# Fitting a nanobody to peptide deformylase

A tryptophan stands out on a strand of peptide deformylase from Chlamydiota, its broad indole ring set just beyond a polar loop. This enzyme is the target, and the binder is a 117-residue nanobody. All structures and outcomes here are computed predictions, not measurements.

Target: MQATLRYYGDPILRKICRPVTVITNEIRQLTQSMIALMDKHDGVGLAAPQVGHDIRLFVLRNYIDLENDQWKLSEPRVYINPKLSFPRKKQVEEEEGCLSIPKLLYKIVRADFVVIEALDLNGNPFTEKMDGYNARVRMHENDHLNGVLFIDHLDVKTRREIKPLLKEIKKKYHLNKDIAAVKRLSLGRRS

Starting binder: QVQLVESGGGLVQAGGSLRLSCAASGIDLINLQVAWYRQDPGKQRALVARIPIFKSPTYDDSVKGRFTISRDNAKNTVHLQMNSLKPEDTAVYYCNAYRLRTGENYWGQGTQVTVSS

Co-folded model of the target and the binder:
Amino acid sequence: MQATLRYYGDPILRKICRPVTVITNEIRQLTQSMIALMDKHDGVGLAAPQVGHDIRLFVLRNYIDLENDQWKLSEPRVYINPKLSFPRKKQVEEEEGCLSIPKLLYKIVRADFVVIEALDLNGNPFTEKMDGYNARVRMHENDHLNGVLFIDHLDVKTRREIKPLLKEIKKKYHLNKDIAAVKRLSLGRRS
Amino acid sequence: QVQLVESGGGLVQAGGSLRLSCAASGIDLINLQVAWYRQDPGKQRALVARIPIFKSPTYDDSVKGRFTISRDNAKNTVHLQMNSLKPEDTAVYYCNAYRLRTGENYWGQGTQVTVSS
């Protein structure tokens, strides 16, 4: 099963994704491909629309805090049909980047704490409470499932400033193009 | 091939400034932790400044307020702006990139900074 990274300008990145109703072997295979693709690009999270599938699924690795302001990454985790809630109002500003918008990092204001409910690959429900960067990654990946990109959180002045970079990304990566990879991903969305 | 190449070192009088640059090829620095280290003759490499993934830069106490680390993601470069230089800043300076998932470190060849009194 192939997963090919989609870049800014691809319409799939603006879709509101559909729930997963059946966890098929194709979905398990897609998950493995997404983790491999995320790792290849040194990412910490990846959502299904970023690989051409409009389903409510993302993968991530947690940051594990080390001494001296360093991090390591956990084993990968899978989130199916996630629902987020925000019981605390504190917000923080931290840098975000996106594998689908190369070379761009900007500071984004988000909640510092999230409760997330989801299914794992076995269909078992679970709940997590997360703070800090691990909360931020979950909010970032969940935005993808709603057609929201991290640059949507920027003010008007900053959005104007990044327009040339966004045009370059469209030019460089928009090949019209990965129809074969999309066709090979049989994620139940083919009717 | 991953390659880090430093530039911008040289001889400067005390009180002067230098800007070190590190250009990366074969790897994208945006997803990595980047740092500058220094090595004094006969000593081990020591951290000067670091940009952790998605965190504010950190600095050795001896350079706080004088040095600034920054990254230019469009050019795939990292920089060290060195102001108010002192003779004790004389060292070979190394660019470092660190990949969180594997623990791999990448190093440049180093650039000499010499500060005369």

That tryptophan is the target's Trp71. Numbering runs sequentially along each chain and follows no antibody scheme. Every mutation is in the binder, and each mutant is made from and compared with the reference, the best design so far.

## 1. Lys55 to Val, Arg99 to Ile

Lys55 in CDR2 lies against the target's Trp71 and Tyr133, while Arg99 in CDR3 forms a salt bridge with target Asp42. With both made hydrophobic, the mutant ranks far lower. No reliable placement emerges, so its contacts cannot be read. Losing positive charge beside an acidic surface is a plausible cause, though either mutation could be responsible.

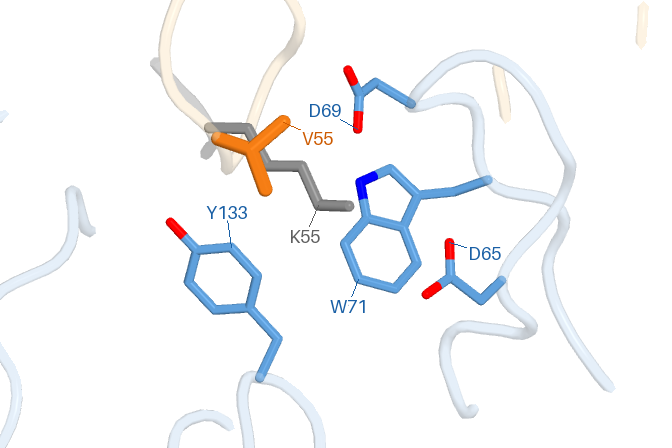
Lys55 to Val, overlaid on the reference pose, with the old side chain gray, the new orange, and target Asp65, Asp69, Trp71 and Tyr133 blue. In every panel, a dashed line is a polar contact in that particular model; the description keeps to bonds found in a majority of the models.

## 2. Ile30 to Trp

Ile30 in CDR1 rests on Lys103 and Leu105 in a target loop. The tryptophan mutant ranks higher and becomes the reference. Its ring keeps those contacts and reaches target Leu99 and Pro102, probably covering nonpolar surface that isoleucine is too small to span. Nearby, binder Asp28 gains a salt bridge to target Lys103.

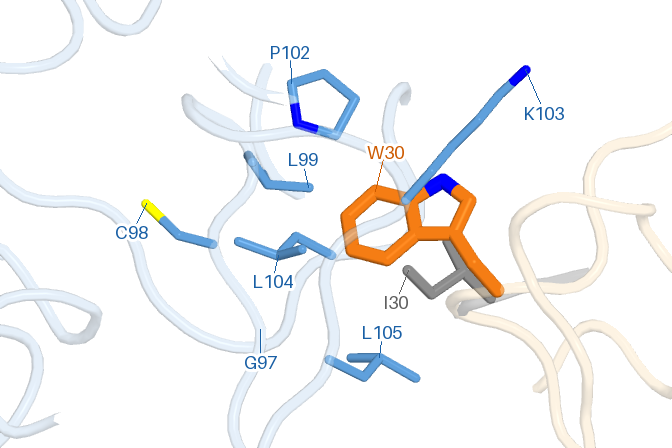
Ile30 to Trp beside target Leu99, Pro102, Lys103 and Leu105.

## 3. Leu32 to Phe, Ser56 to Thr

Leu32 in CDR1 touches target Asp42, and Ser56 in CDR2 grazes target Glu94. Enlarging both gives a design that ranks far lower and has no dependable docking position. Crowding is possible, but there are no contacts to confirm it.

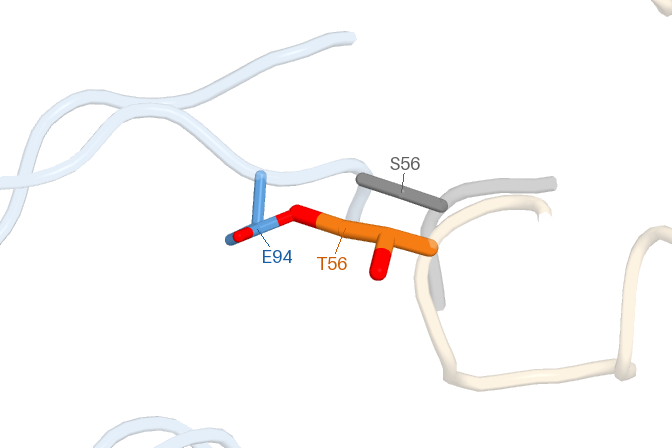
Ser56 to Thr beside target Glu94.

## 4. Gln33 to Tyr, Lys55 to Ile

Gln33 in CDR1 hydrogen-bonds to target Trp71. In this reference, Lys55 meets target Tyr63 and pairs with Asp65. The mutant ranks lower. Tyr33 lies against the target's Tyr63 and Trp71, and Ile55 against its Tyr63 and Tyr133. This packing apparently fails to repay the lost hydrogen bond and salt bridge.

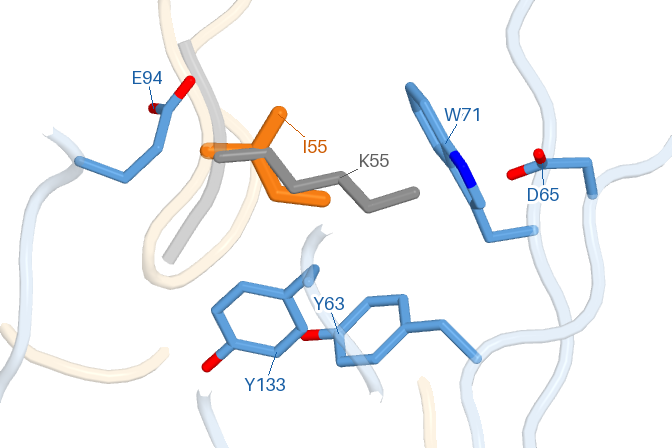
Lys55 to Ile among target Tyr63, Asp65, Trp71 and Tyr133.

## 5. Pro52 to Asn, Phe54 to Gly

In CDR2, Pro52 sits against target Trp71, and Phe54 against target Leu105 and Tyr133. This mutant ranks far higher, and both mutations are carried forward.

The new residues only brush the target, but hydrogen bonds appear elsewhere: binder Asn31 to the backbone of target Asp42, Gln33 to target Gln70, and Arg50 to the backbone of target Asn68. Removing a rigid proline and a bulky ring may let the binder settle into a better fit. Neither mutation can be credited alone.

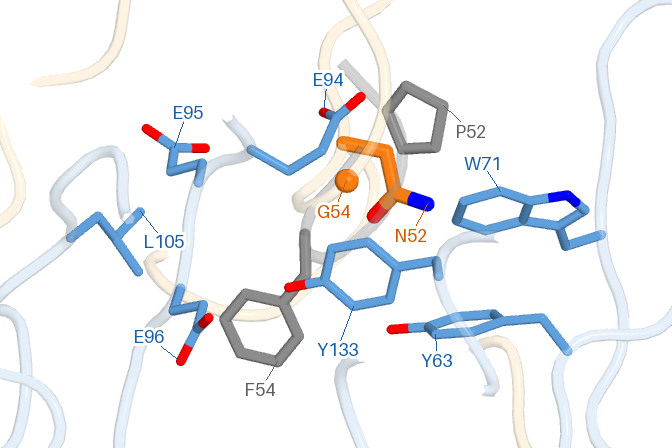
Pro52 to Asn and Phe54 to Gly near target Trp71, Glu95, Leu105 and Tyr133.

## 6. Gln33 to Glu, Gly103 to Arg, Asn105 to Asp

Gln33 now hydrogen-bonds to target Gln70, whereas Gly103 and Asn105 in CDR3 make no lasting contact. The result ranks lower. None of the new side chains engages the target, and binder Arg50 loses its bond to target Asn68. A looser hold on this polar loop may explain the decline.

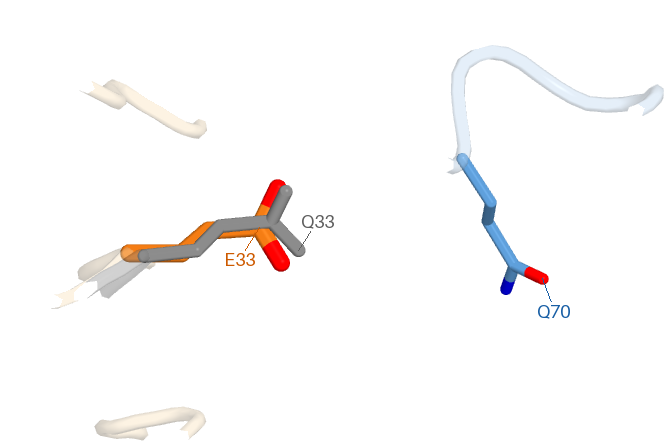
Gln33 to Glu beside target Gln70.

## 7. Gln33 to Glu, Thr58 to Lys, Tyr98 to Arg

Gln33 bonds to target Gln70, Thr58 in CDR2 bonds to target Asp69, and Tyr98 in CDR3 skims target Gln70 and Trp71. The combination ranks higher and becomes the reference.

Glu33 keeps the bond to Gln70, Lys58 lies against Asp69, and Arg98 hydrogen-bonds to the backbone of Trp71. Long, positive side chains plausibly suit this acidic neighborhood and its accessible backbone. Since Glu33 also appears in the previous mutant, the accompanying mutations seem to decide the difference.

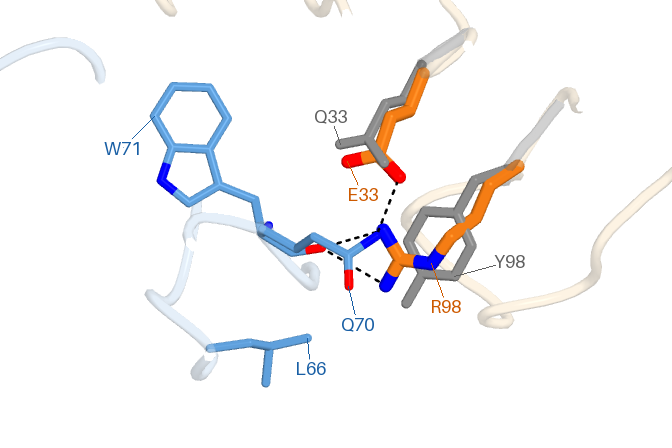
Gln33 to Glu and Tyr98 to Arg with target Leu66, Gln70 and Trp71.

## 8. Trp30 to Leu, Lys55 to Val, Arg101 to Glu

Trp30 spans the target loop from Gly97 to Leu105, and Lys55 now pairs with target Asp69. Arg101 in CDR3 bridges to target Asp39, close to the like charge of target Arg61. Together the mutations rank far lower.

Leu30 retains only target Leu105, and Val55 only target Trp71. Glu101 pairs with Arg61 but faces Asp39, exchanging one repulsion for another. Reduced loop coverage and the lost Asp69 salt bridge are likely costs.

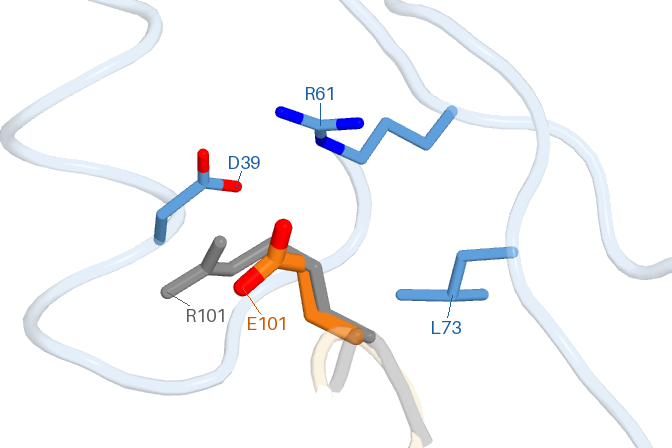
Arg101 to Glu with target Asp39, Arg61 and Leu73.

## 9. Glu33 to Leu, Arg50 to Leu

Glu33 hydrogen-bonds to target Gln70, and Arg50 in CDR2 to the backbone of target Asn68. With leucine at both positions, the design ranks far lower. Leu33 leans on target Trp71, while Leu50 finds no stable partner. Leucine side chains cannot hydrogen-bond, which probably leaves the polar loop poorly held.

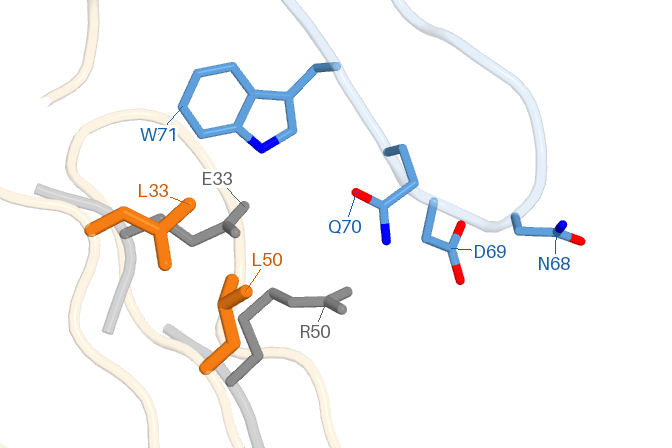
Glu33 to Leu and Arg50 to Leu opposite target Asn68, Asp69, Gln70 and Trp71.

## 10. Arg50 to Lys

Besides bonding to target Asn68, Arg50 lies along target Gln70. Lysine preserves the charge, yet ranks lower. It bonds to the backbone of target Asp69 and touches Trp71, while binder Glu33 loses its hold on Gln70. New salt bridges from binder Lys55 and Lys58 do not compensate, suggesting that arginine's reach and hydrogen-bond geometry matter beyond its charge.

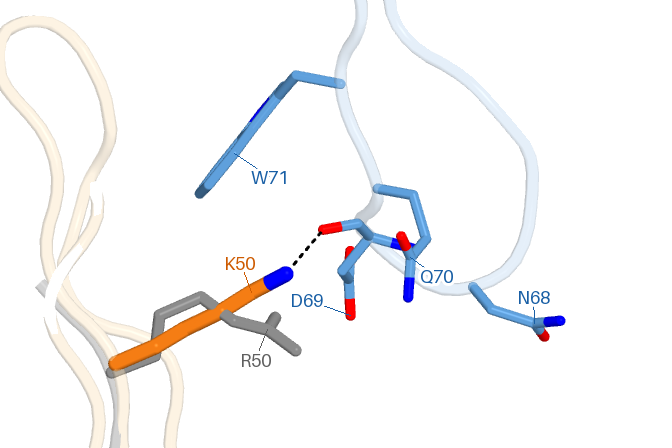
Arg50 to Lys with target Asn68, Asp69, Gln70 and Trp71.

## 11. Leu100 to Phe

Leu100 in CDR3 nestles among the target's Tyr63, Trp71 and Leu73. Phenylalanine ranks lower. Its ring trades Tyr63 for target Lys72, and binder Glu33 again parts from target Gln70. The larger, flatter side chain seems to fit this hydrophobic patch only by shifting other contacts.

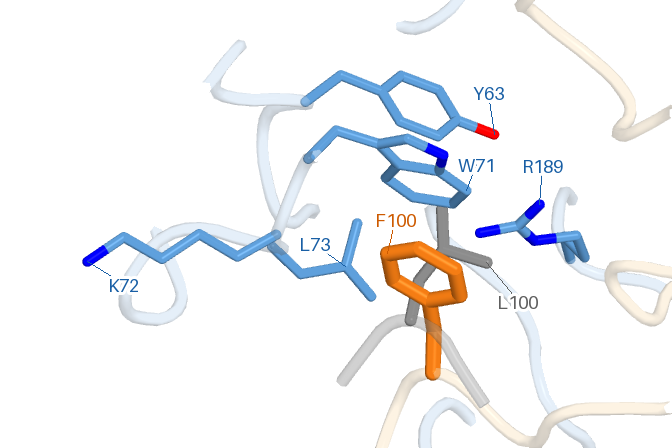
Leu100 to Phe among target Tyr63, Trp71, Lys72 and Leu73.

## 12. Trp30 to Tyr, Asn52 to Glu

Trp30 covers the target loop around Pro102, while Asn52 scarcely reaches target Trp71. The mutant ranks far lower and cannot be placed on the target with any certainty. The smaller ring or the added negative charge could be responsible, but contacts offer no evidence here.

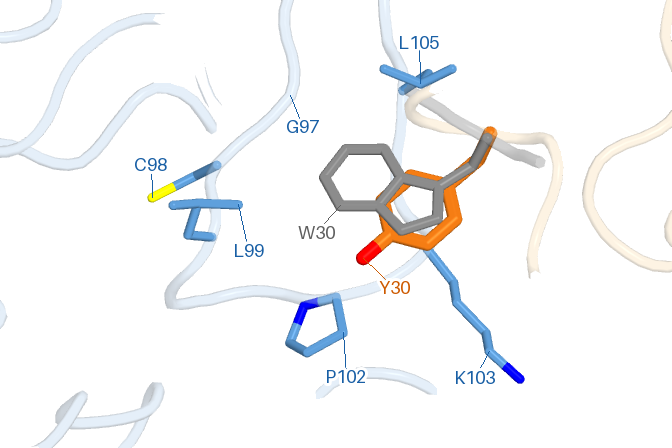
Trp30 to Tyr with target Gly97, Leu99, Pro102, Lys103 and Leu105.

## 13. Trp30 to Ile, Gly54 to Phe, Lys58 to Thr

These mutations restore starting residues where Trp30 covers its target loop, Gly54 makes only glancing contacts, and Lys58 touches target Asp69. The reversion ranks far lower.

Ile30 reaches only target Lys103 and Leu105, and Thr58 loses contact. Phe54 packs widely, including against target Tyr63, Trp71 and Tyr133, but binder Glu33 and Arg50 switch hydrogen-bond partners. The ring may gain its packing at their expense, adding to the cost of losing tryptophan.

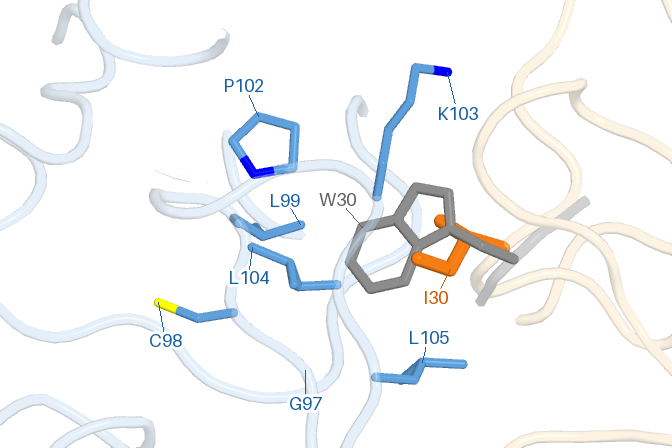
Trp30 to Ile beside target Leu99, Pro102, Lys103 and Leu105.

## 14. Arg50 to Val, Arg98 to Gly, Leu100 to Ala

Arg50 and Arg98 bond to the target backbone at Asn68 and Trp71, respectively, and Leu100 occupies the hydrophobic patch. Shortened at all three positions, the mutant ranks far lower. Val50 and Gly98 make no persistent contact, and Ala100 keeps only target Trp71. The replacements probably lack the reach to cross the interface.

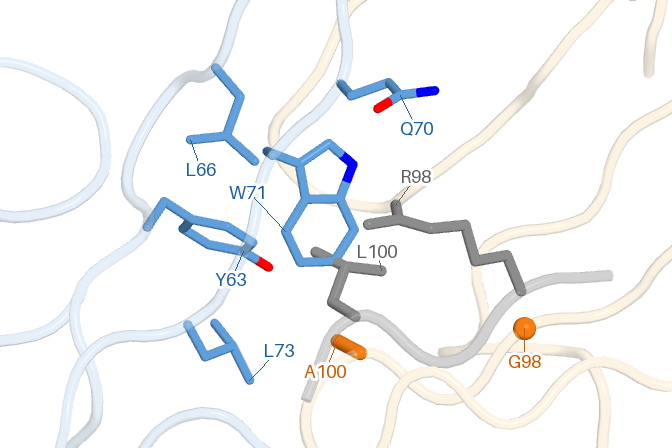
Arg98 to Gly and Leu100 to Ala with target Tyr63, Gln70, Trp71 and Leu73.

## 15. Asn31 to Leu, Leu100 to Asp, Arg101 to Trp

Asn31 in CDR1 bonds to the backbone of target His41 and Asp42, Leu100 sits in the hydrophobic patch, and Arg101 pairs with target Asp39. This design ranks far lower.

Leu31 still touches Asp42 but loses the hydrogen bonds, and Trp101 replaces the salt bridge with a bond to the Asp39 backbone. Asp100 puts a charge against target Trp71 and Leu73, where shedding water is likely to be costly. Each mutation may contribute.

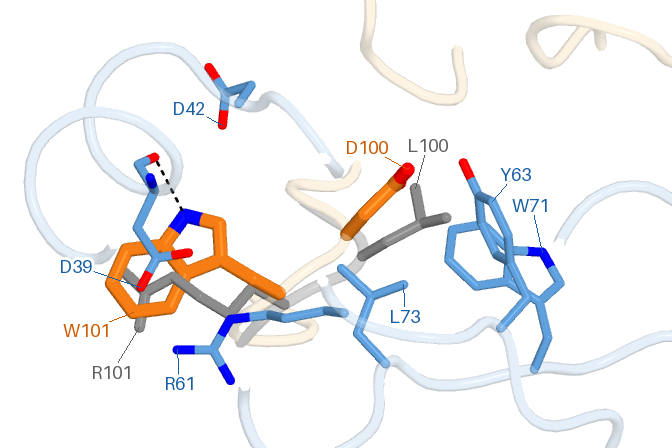
Leu100 to Asp and Arg101 to Trp near target Asp39, Arg61, Trp71 and Leu73.

## What the predictions favor

The best design is mutant 7, which ranks far higher than the start and has a confidently predicted interface. It carries Ile30 to Trp, Gln33 to Glu, Pro52 to Asn, Phe54 to Gly, Thr58 to Lys and Tyr98 to Arg.

Final binder: QVQLVESGGGLVQAGGSLRLSCAASGIDLWNLEVAWYRQDPGKQRALVARINIGKSPKYDDSVKGRFTISRDNAKNTVHLQMNSLKPEDTAVYYCNARRLRTGENYWGQGTQVTVSS

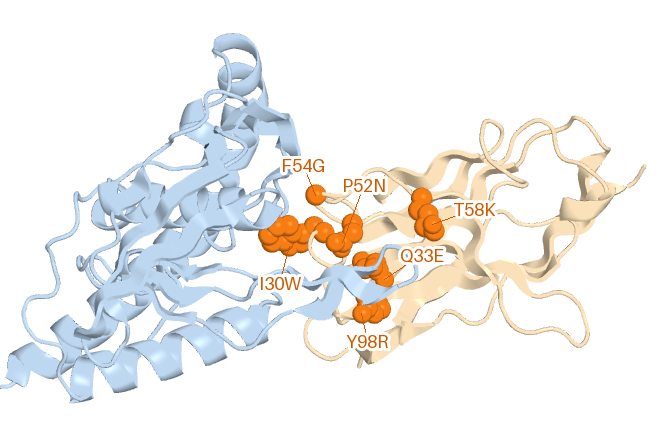
The final complex, with the target pale blue, the binder pale orange and side chains that differ from the start as orange spheres.

The predictions favor hydrophobic side chains sized to their sites: tryptophan at binder position 30 across the target's Gly97 to Leu105 loop, and leucine at 100 against its Tyr63, Trp71 and Leu73. They also prefer arginine at 50, bonded to the backbone of target Asn68. Single mutations support each of these choices.

The remaining preferences are inferred from combined mutations. Binder Glu33, Lys55, Lys58 and Arg98 supply polar partners for the target's Asp69 to Trp71 stretch. Binder Asn31, Arg99 and Arg101 meet the region of target Asp39 and Asp42 with hydrogen bonds and positive charge. Asparagine at 52 and glycine at 54 seem to give this network room to form.

Designs rank lower when those polar partners become hydrophobic, when position 30 shrinks, or when position 100 becomes aromatic, tiny or acidic. Extra packing is best avoided where it displaces the predicted hydrogen bonds to the target's Asn68 and Gln70.